# Nanobody mutations against a DnaA C-terminal domain-containing protein

The target was a chromosomal replication initiator DnaA C-terminal domain-containing protein from the Cyanobacteriota/Melainabacteria group.

Target sequence, possibly a single domain: MQYSGRWYDADPRVSLAVSCLEKASPLTQRRLARAIIKKAKAMDVNAKDHHIGFFRRWYDESRALSLAMEYFRVSPPLLQRAIAEYLIAKLVNK

Starting nanobody (VHH), numbered sequentially along the chain: QVQLVESGGGLVQPGRSLRLSCAASGYTLSNELVAWYRQAPGKQRELVASIYSTGRELYADSVKGRFTISRDNGKNTVYLQMNSLKPEDTAVYYCNVLMGDYWGQGTQVTVSS

Predicted structure:
């Protein structure tokens, strides 16, 4: 199996983007989460707020971040790649 | 305010080429992800191509090998070179800064004999 459990590990650029987002400050995470949600909605991506109150994943501590990650996960592959490159550009010093 | 202006659309025969331009004023595009979208009648808007500050380019499978996105930072402009045009490429083409609020007005591309 190419994947071992986390949805974002299937694509190296998506995995890097998520790793960088995990390390960012809470303020930065919220700003980028809102941008992800806004863009995904503009592209007619549909995601459910499945915030179930069980905190297992690093992003489950924030409703905005949790919702953004759900939008990211269910986005079409080309949009996922675009979101990943946006996050890398915003989070990685050049 | 930020203004995005698409241009370069038109009516062309199949197999011909067009170059679309996305010029920005009031904002610098060089550090942004810029993308071209298209929307055909009765269809959802789809992402066609994107270019990043790093120069990385992404393309929809339907246009890969025929379309090329590029950036001229000196003119604050992003281009979409569309070669080997097909009737299926007929749409209104839009540019936008991905993850931002900037939208162009669109430019019509019609590929027909």
């Amino acid at each position: 199996m190419q994947y071992s459990g986390r949805w974002y590990d299937a694509d190296p650029r998506v995995s890097l983007a998520v790793s960088c987002l995990e390390k960012a400050s809470p303020l930065t995470q919220r700003r980028l989460a809102r941008a992800i949600i806004k863009k995904a909605k503009a592209m007619d991506v549909n995601a459910k707020d499945h915030h179930i109150g069980f905190f297992r994943r690093w992003y489950d501590e924030s409703r905005a971040l949790s919702l953004a990650m759900e939008y990211f996960r269910v986005s079409p592959p080309l949009l996922q790649r675009a979101i990943a490159e946006y996050l890398i550009a915003k989070l990685v010093n050049k | 305010q930020v203004q995005l202006v698409e241009s370069g659309g038109g009516l062309v025969q199949p197999g011909r080429s067009l170059r679309l331009s996305c010029a920005a004023s009031g904002y610098t595009l060089s550090n942004e992800l810029v993308a071209w979208y298209r929307q055909a009648p009765g269809k959802q808007r789809e992402l066609v191509a994107s270019i990043y500050s790093t120069g990385r380019e992404l393309y929809a499978d339907s246009v890969k090998g025929r379309f090329t996105i590029s950036r001229d930072n000196g003119k604050n402009t992003v281009y979409l070179q569309m070669n080997s045009l097909k009737p299926e490429d007929t749409a209104v083409y839009y540019c936008n800064v991905l993850m931002g609020d900037y939208w162009g007005q669109g430019t019509q591309v019609t590929v027909s004999s």

All structures and binding effects were computed from models of the complex, and none was measured.

## The binder's CDR loops

Engineered into the starting design, the L33->F/Y52->F/N96->Y mutations were predicted to loosen binding to the target. They placed an aromatic side chain in each of the three CDRs. Neither version could be placed reliably on the target, so no contact explained the loss, and the starting design remained the running best.

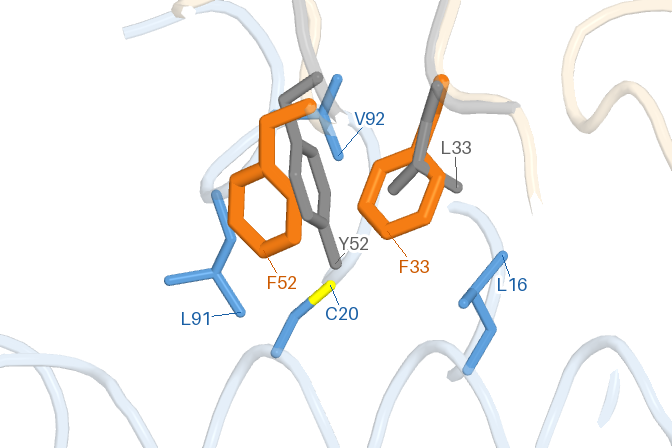
L33->F/Y52->F with target L16, C20, L91 and V92, the old binder overlaid on the new pose (old side chains gray, new ones orange, target residues blue). Here and below, any dashes link polar atoms that lie close in one sampled model; some don't hold up in repeat predictions, and the text doesn't count them.

The D101->E design was flagged for a possible loss of predicted affinity. The mutation kept the negative charge at this CDR3 position and lengthened the side chain by one carbon. The binding mode was again unresolved, leaving the cause unknown, and D101 was kept.

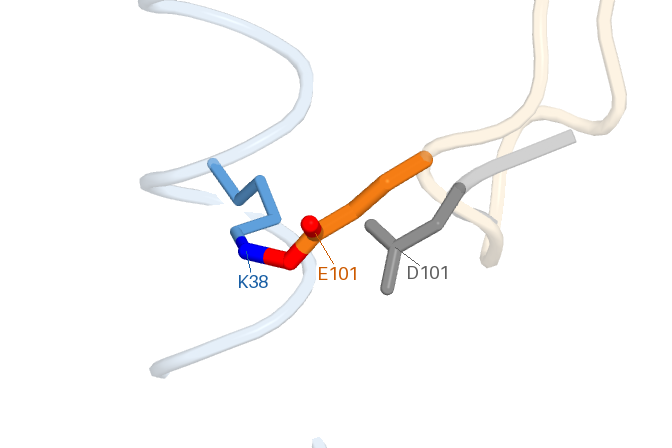
D101->E with target K38.

All told, the L98->F variant was predicted to bind more strongly, and it became the running best. This single CDR3 mutation produced a well-defined complex. The new phenylalanine packed against target K39, L79, A82, I83 and Y86, and its backbone hydrogen-bonded to K39. A broad, rigid ring probably suited this largely nonpolar helical surface better than the smaller leucine.

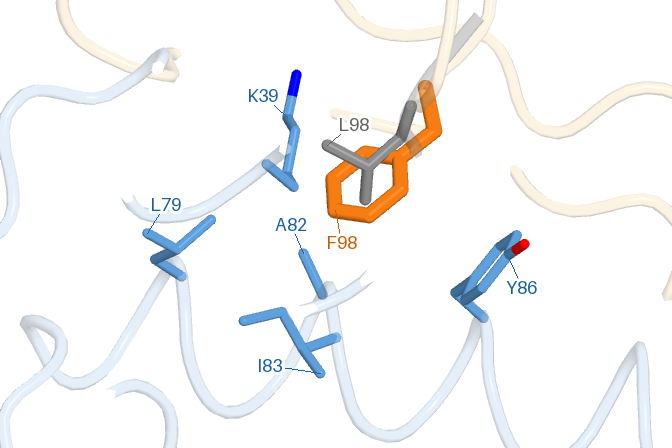
L98->F with target K39, L79, A82, I83 and Y86.

The predicted binding call for L33->F/R56->L/F98->E was a large loss. In the running best, binder L33 had rested on target Y86, while R56 in CDR2 had formed a salt bridge with target E85 despite lying near the like-charged target R13. The variant removed that arginine, put a carboxylate in place of the F98 ring and no longer docked convincingly. Charge on the nonpolar patch was a plausible cause, though not an isolated one, and the design was discarded.

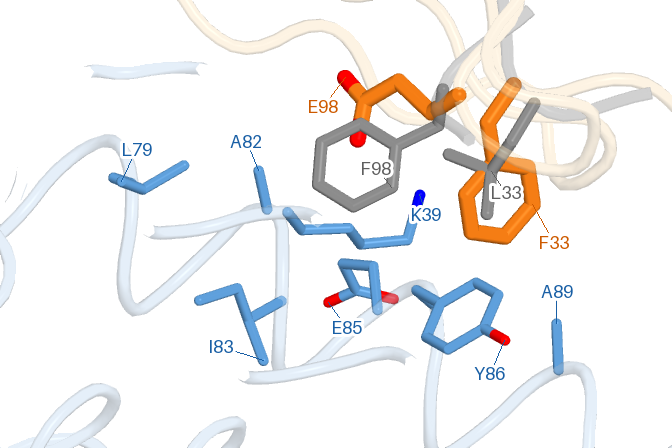
F98->E and L33->F with target K39, L79, A82, I83, E85 and Y86.

## CDR1 and CDR2 beside target E85 and Y86

The next design carried L33->Q/Y52->D and was predicted to be a much tighter binder than the running best, which it replaced. Where leucine had only packed on target Y86, Q33 kept that contact and added hydrogen bonds to the backbone of target A82 and Y86. Binder L47, in the framework, also came to rest on target L79. In contrast, D52 gave up the tyrosine's packing on target E85 and brought a like charge close to it. The glutamine amide seemed the likelier source of the gain, but the two mutations were not tested separately.

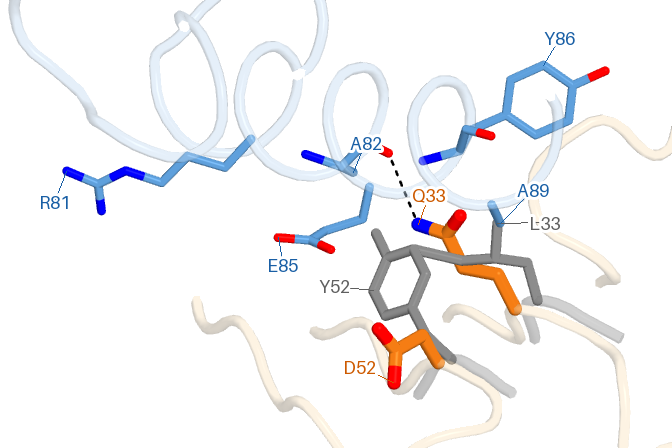
L33->Q/Y52->D with target R81, A82, E85, Y86 and A89.

With Q33->E swapped in, the binder ended up much weaker in the prediction, and Q33 stayed. Glutamate retained a hydrogen bond to the backbone of target Y86 but lost both the bond to A82 and the packing on Y86. It has the shape of glutamine, without the amide donor and with a negative charge. That charge may have been costly in this background, where binder D52 already lay close to target E85.

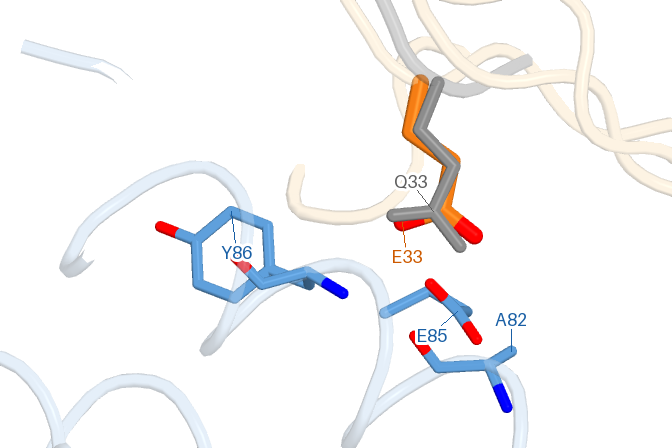
Q33->E with target A82, E85 and Y86.

Introduced into the running best, the Q33->W/R56->E/D101->F mutations sharply loosened predicted binding and were dropped. No reliable complex was obtained. The design replaced the hydrogen-bonding glutamine with a bulky ring, reversed the charge facing target E85 and removed the carboxylate through which binder D101 had formed a salt bridge with target K38. Any of these could have contributed.

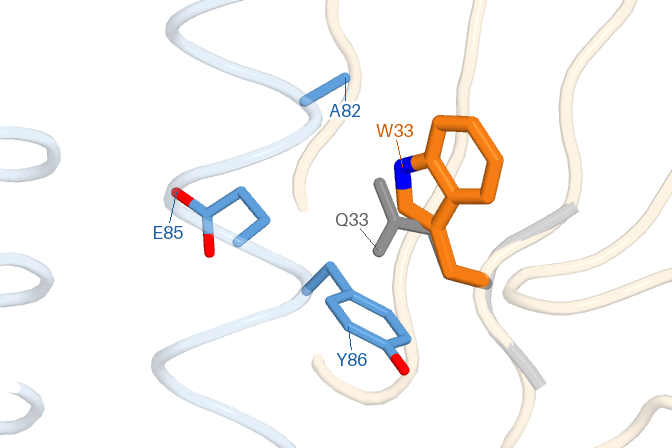
Q33->W with target A82, E85 and Y86, the variant overlaid on the earlier design's pose.

The Q33->E/D52->S/M99->L design was flagged for a possible gain in predicted affinity and became the running best. Here E33 both hydrogen-bonded to the backbone of target Y86 and packed on that residue. S52 only grazed target E85, without the like-charge pairing of aspartate. In CDR3, L99 kept methionine's contacts with target A35 and Y86 but exchanged K39 for K38, to which it also formed a backbone hydrogen bond. Binder Y37 lost its packing on target K39, and binder L47 and F98 lost theirs on L79.

Because Q33->E alone had been strongly unfavorable, the two accompanying mutations together accounted for the reversal. Removing the charge at position 52 may have made a charge at 33 acceptable, although that effect could not be separated from M99->L.

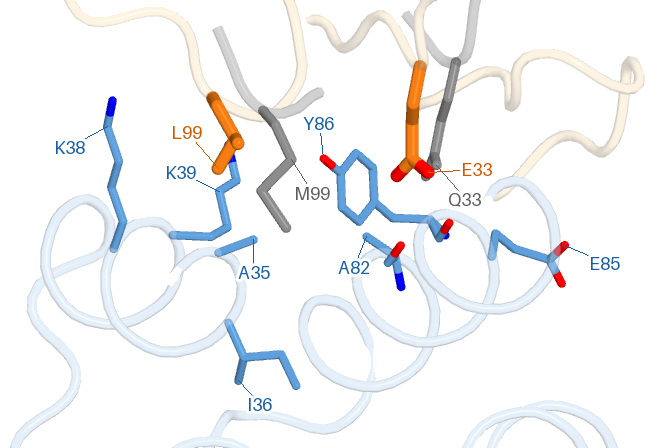
M99->L and Q33->E with target A35, K38, K39, A82, E85 and Y86.

## CDR3 and CDR2 across the target helices

Overall, the E33->N/F98->D/D101->W variant was expected to bind far more weakly, and it was not retained. It had no dependable binding mode. A short, charged aspartate was probably a poor substitute for the F98 ring against target K39, I83 and Y86, and tryptophan could not form the salt bridge to target K38. The effect of shortening residue 33 could not be distinguished from these.

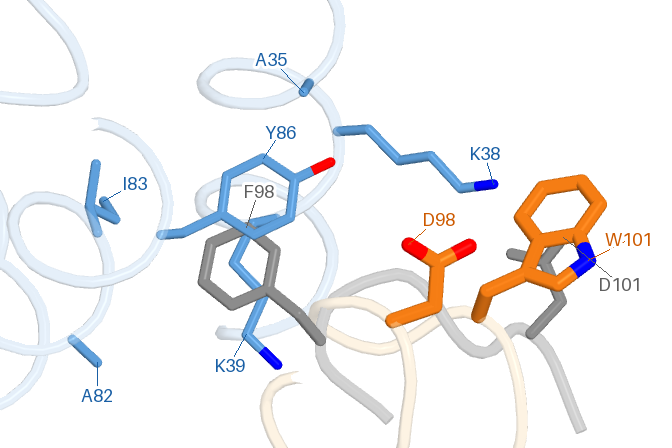
F98->D and D101->W with target A35, K38, K39, A82, I83 and Y86, the variant overlaid on the earlier design's pose.

For S52->N/Y59->E/F98->I, the computed binding call was a large loss, so the running best stood. Binder S52 and Y59 had made only marginal contact with target E85 and L78, respectively, whereas F98 had been well packed. The variant's position on the target was uncertain. Isoleucine is nonpolar but branched and smaller, and may have covered the patch less well than a flat ring, though the CDR2 mutations could also have mattered.

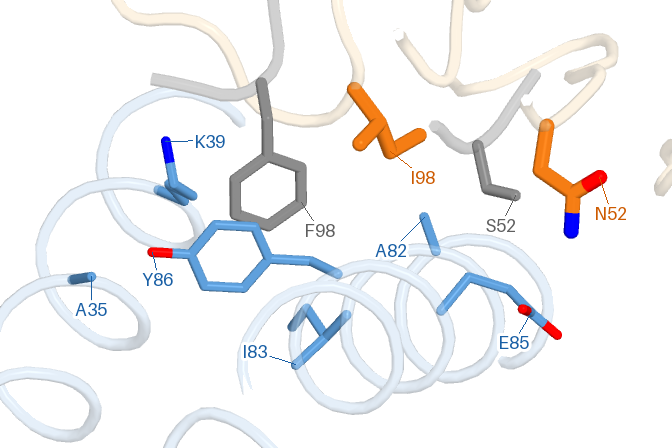
F98->I and S52->N with target A35, K39, A82, I83, E85 and Y86.

When E33->D/R56->T was evaluated, the resulting binder was predicted to be about as tight as the running best, which was kept. The shorter D33 still packed on target Y86 but lost the backbone hydrogen bond. T56 replaced the salt bridge to target E85 with a hydrogen bond, still packed on E85 and gave up both the contact and the charge conflict with target R13. Losses and relief may have balanced, and the salt bridge appeared dispensable in this combination.

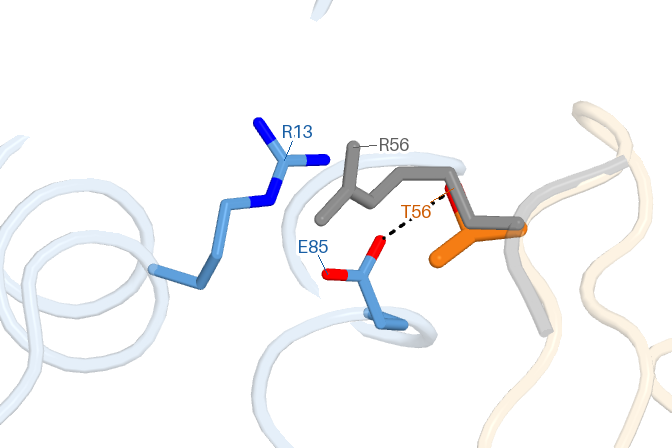
R56->T with target R13 and E85.

Swapping in S53->N/R56->S/F98->I left a much weaker predicted binder, which was set aside. Binder S53 had made only glancing contact with target A89, and the variant could not be placed with confidence. Since the previous design had tolerated a small hydroxyl side chain at 56, the loss of the F98 ring was the stronger suspect, although N53 was not ruled out.

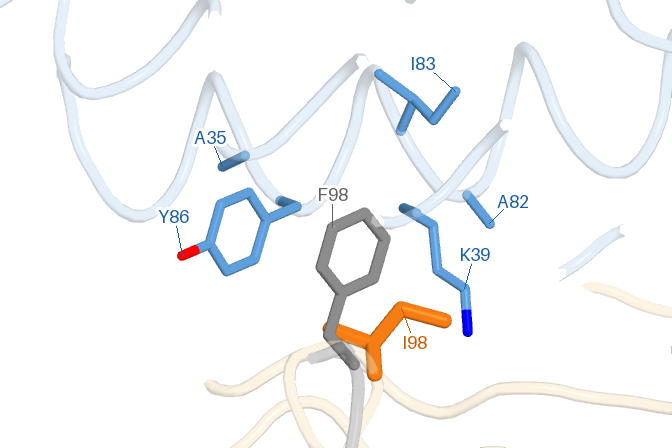
F98->I with target A35, K39, A82, I83 and Y86, the variant overlaid on the earlier design's pose.

Built into the running best, the E33->P/F98->M mutations were predicted to loosen binding greatly and were not carried forward. The model gave no trustworthy complex. Proline has no side-chain group for hydrogen bonding to target Y86 and may have distorted CDR1, while methionine offered a flexible chain in place of a rigid ring. Both changes affected binder residues that had packed on Y86.

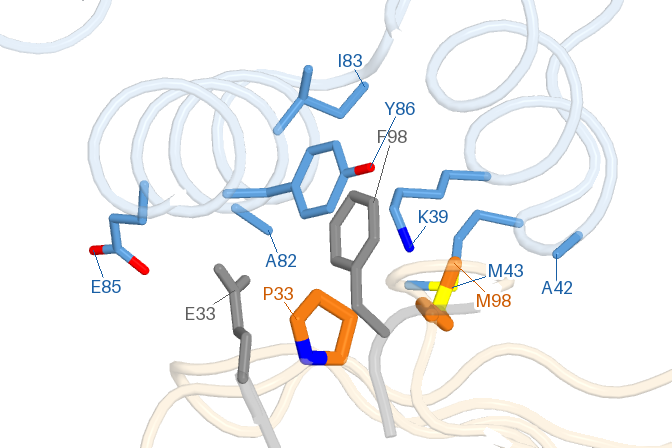
F98->M and E33->P with target K39, M43, A82, I83, E85 and Y86.

## The contacts around target K38, K39 and Y86

The S52->T/L99->M/G100->K design was flagged for a possible drop in predicted affinity, and the running best was unchanged. T52 packed on target E85, and K100, like the glycine, made no stable target contact. M99 kept target A35 and Y86 and reached I36, K39 and I83, but lost leucine's packing and backbone hydrogen bond with K38.

Elsewhere, binder E33 shifted its packing from target Y86 to A82, R56 stopped packing on E85, and F98 lost its backbone hydrogen bond to K39. Binder Y37 and L47 regained their packing on target K39 and L79. The added packing apparently did not make up for the lost CDR3 backbone hydrogen bonds.

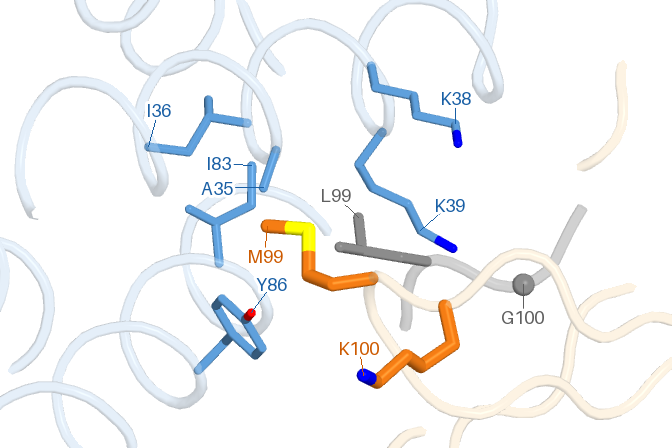
L99->M and G100->K with target A35, I36, K38, K39, I83 and Y86.

Taken together, E33->L/R56->K/F98->L gave a variant predicted to bind far more weakly, and it was rejected. L33 packed on target E85 and Y86 without a hydrogen bond, and K56 lost the E85 salt bridge while remaining near the positive target R13. L98 kept the backbone hydrogen bond to target K39 and touched A82, I83 and Y86, but no longer packed on K39.

Binder Q44 gained a hydrogen bond to target D44, and D101 took over from L99 in packing on target K38. These additions evidently did not compensate. The result agreed with the earlier preference for phenylalanine over leucine at 98.

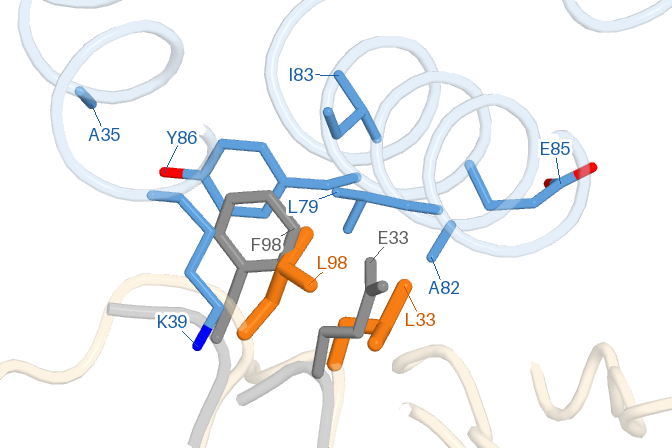
F98->L and E33->L with target A35, K39, A82, I83, E85 and Y86.

The modelled binding call for S53->L/L58->D/L99->V was a large loss, and none of the three was adopted. Binder L58 in CDR2 had packed on target R81 and A82, and L99 on A35, K38 and Y86. The variant had no well-defined binding mode. Aspartate removed a nonpolar contact and valine shortened another, while leucine added bulk near target A89, but their separate effects were unknown.

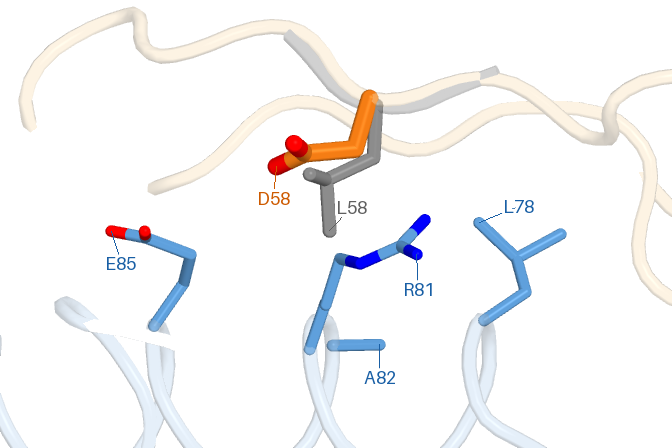
L58->D with target L78, R81, A82 and E85, the variant overlaid on the earlier design's pose.

On evaluation of S53->N/R56->K/F98->I, the resulting binder was predicted to be much looser than the running best and was discarded. It could not be docked reliably. Keeping a positive charge at 56 did not rescue the S53->N/F98->I pair seen earlier with serine there. Isoleucine at 98 was common to three designs that lost a defined binding mode, which implicated it without isolating it.

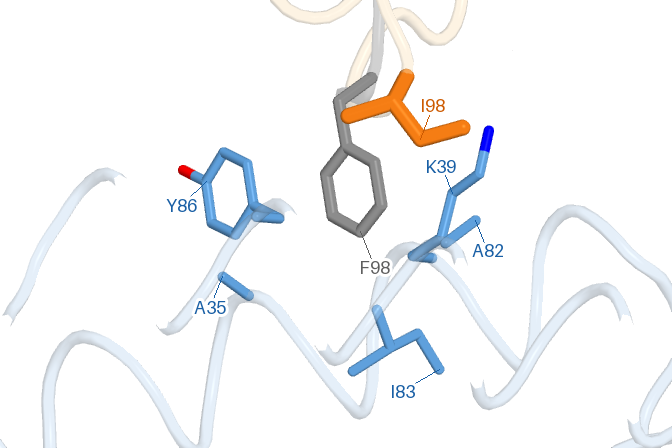
F98->I with target A35, K39, A82, I83 and Y86, the variant overlaid on the earlier design's pose.

## The whole interface

The overall best design came from Q33->E/D52->S/M99->L and differed from the start by L33->E/Y52->S/L98->F/M99->L. It had a confidently modelled interface and was predicted to bind much more strongly than the starting nanobody.

Final sequence: QVQLVESGGGLVQPGRSLRLSCAASGYTLSNEEVAWYRQAPGKQRELVASISSTGRELYADSVKGRFTISRDNGKNTVYLQMNSLKPEDTAVYYCNVFLGDYWGQGTQVTVSS

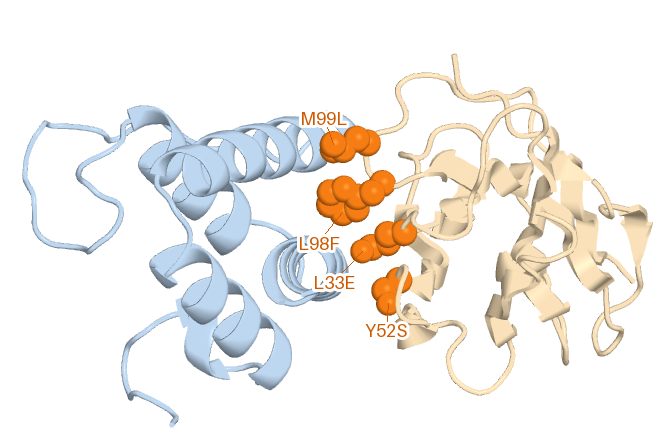
The final complex, with the target pale blue, the binder pale orange and the side chains that differ from the start shown as orange spheres.

The predictions favored a binder anchored by CDR3, with phenylalanine at 98 against target K39, I83 and Y86. This was the only gain traced to a single mutation, and every design that replaced the ring fared much worse, though always alongside other mutations. The favored CDR3 also had leucine at 99 against target A35, K38 and Y86, backbone hydrogen bonds to K38 and K39, and aspartate at 101 paired with K38.

Beside target E85 and Y86, the models favored a polar residue at binder 33 able to hydrogen-bond to the target backbone, with a small, neutral residue at 52. Binder 56 was served by arginine or, together with D33, by threonine, each making a polar contact with E85. Nonpolar contacts completed the interface: binder L58 on target R81 and A82, L47 on L78, and Y37 on M43, with Y37 also hydrogen-bonding to K39. The two framework residues, Y37 and L47, were never varied.

The predictions argued against charged or aliphatic side chains at binder 98, and against acids at both 33 and 52 so near target E85. Less directly, from combined mutations only, they disfavored aromatic residues or proline at 33, an acid at 56 or 58, and the loss of the carboxylate at 101.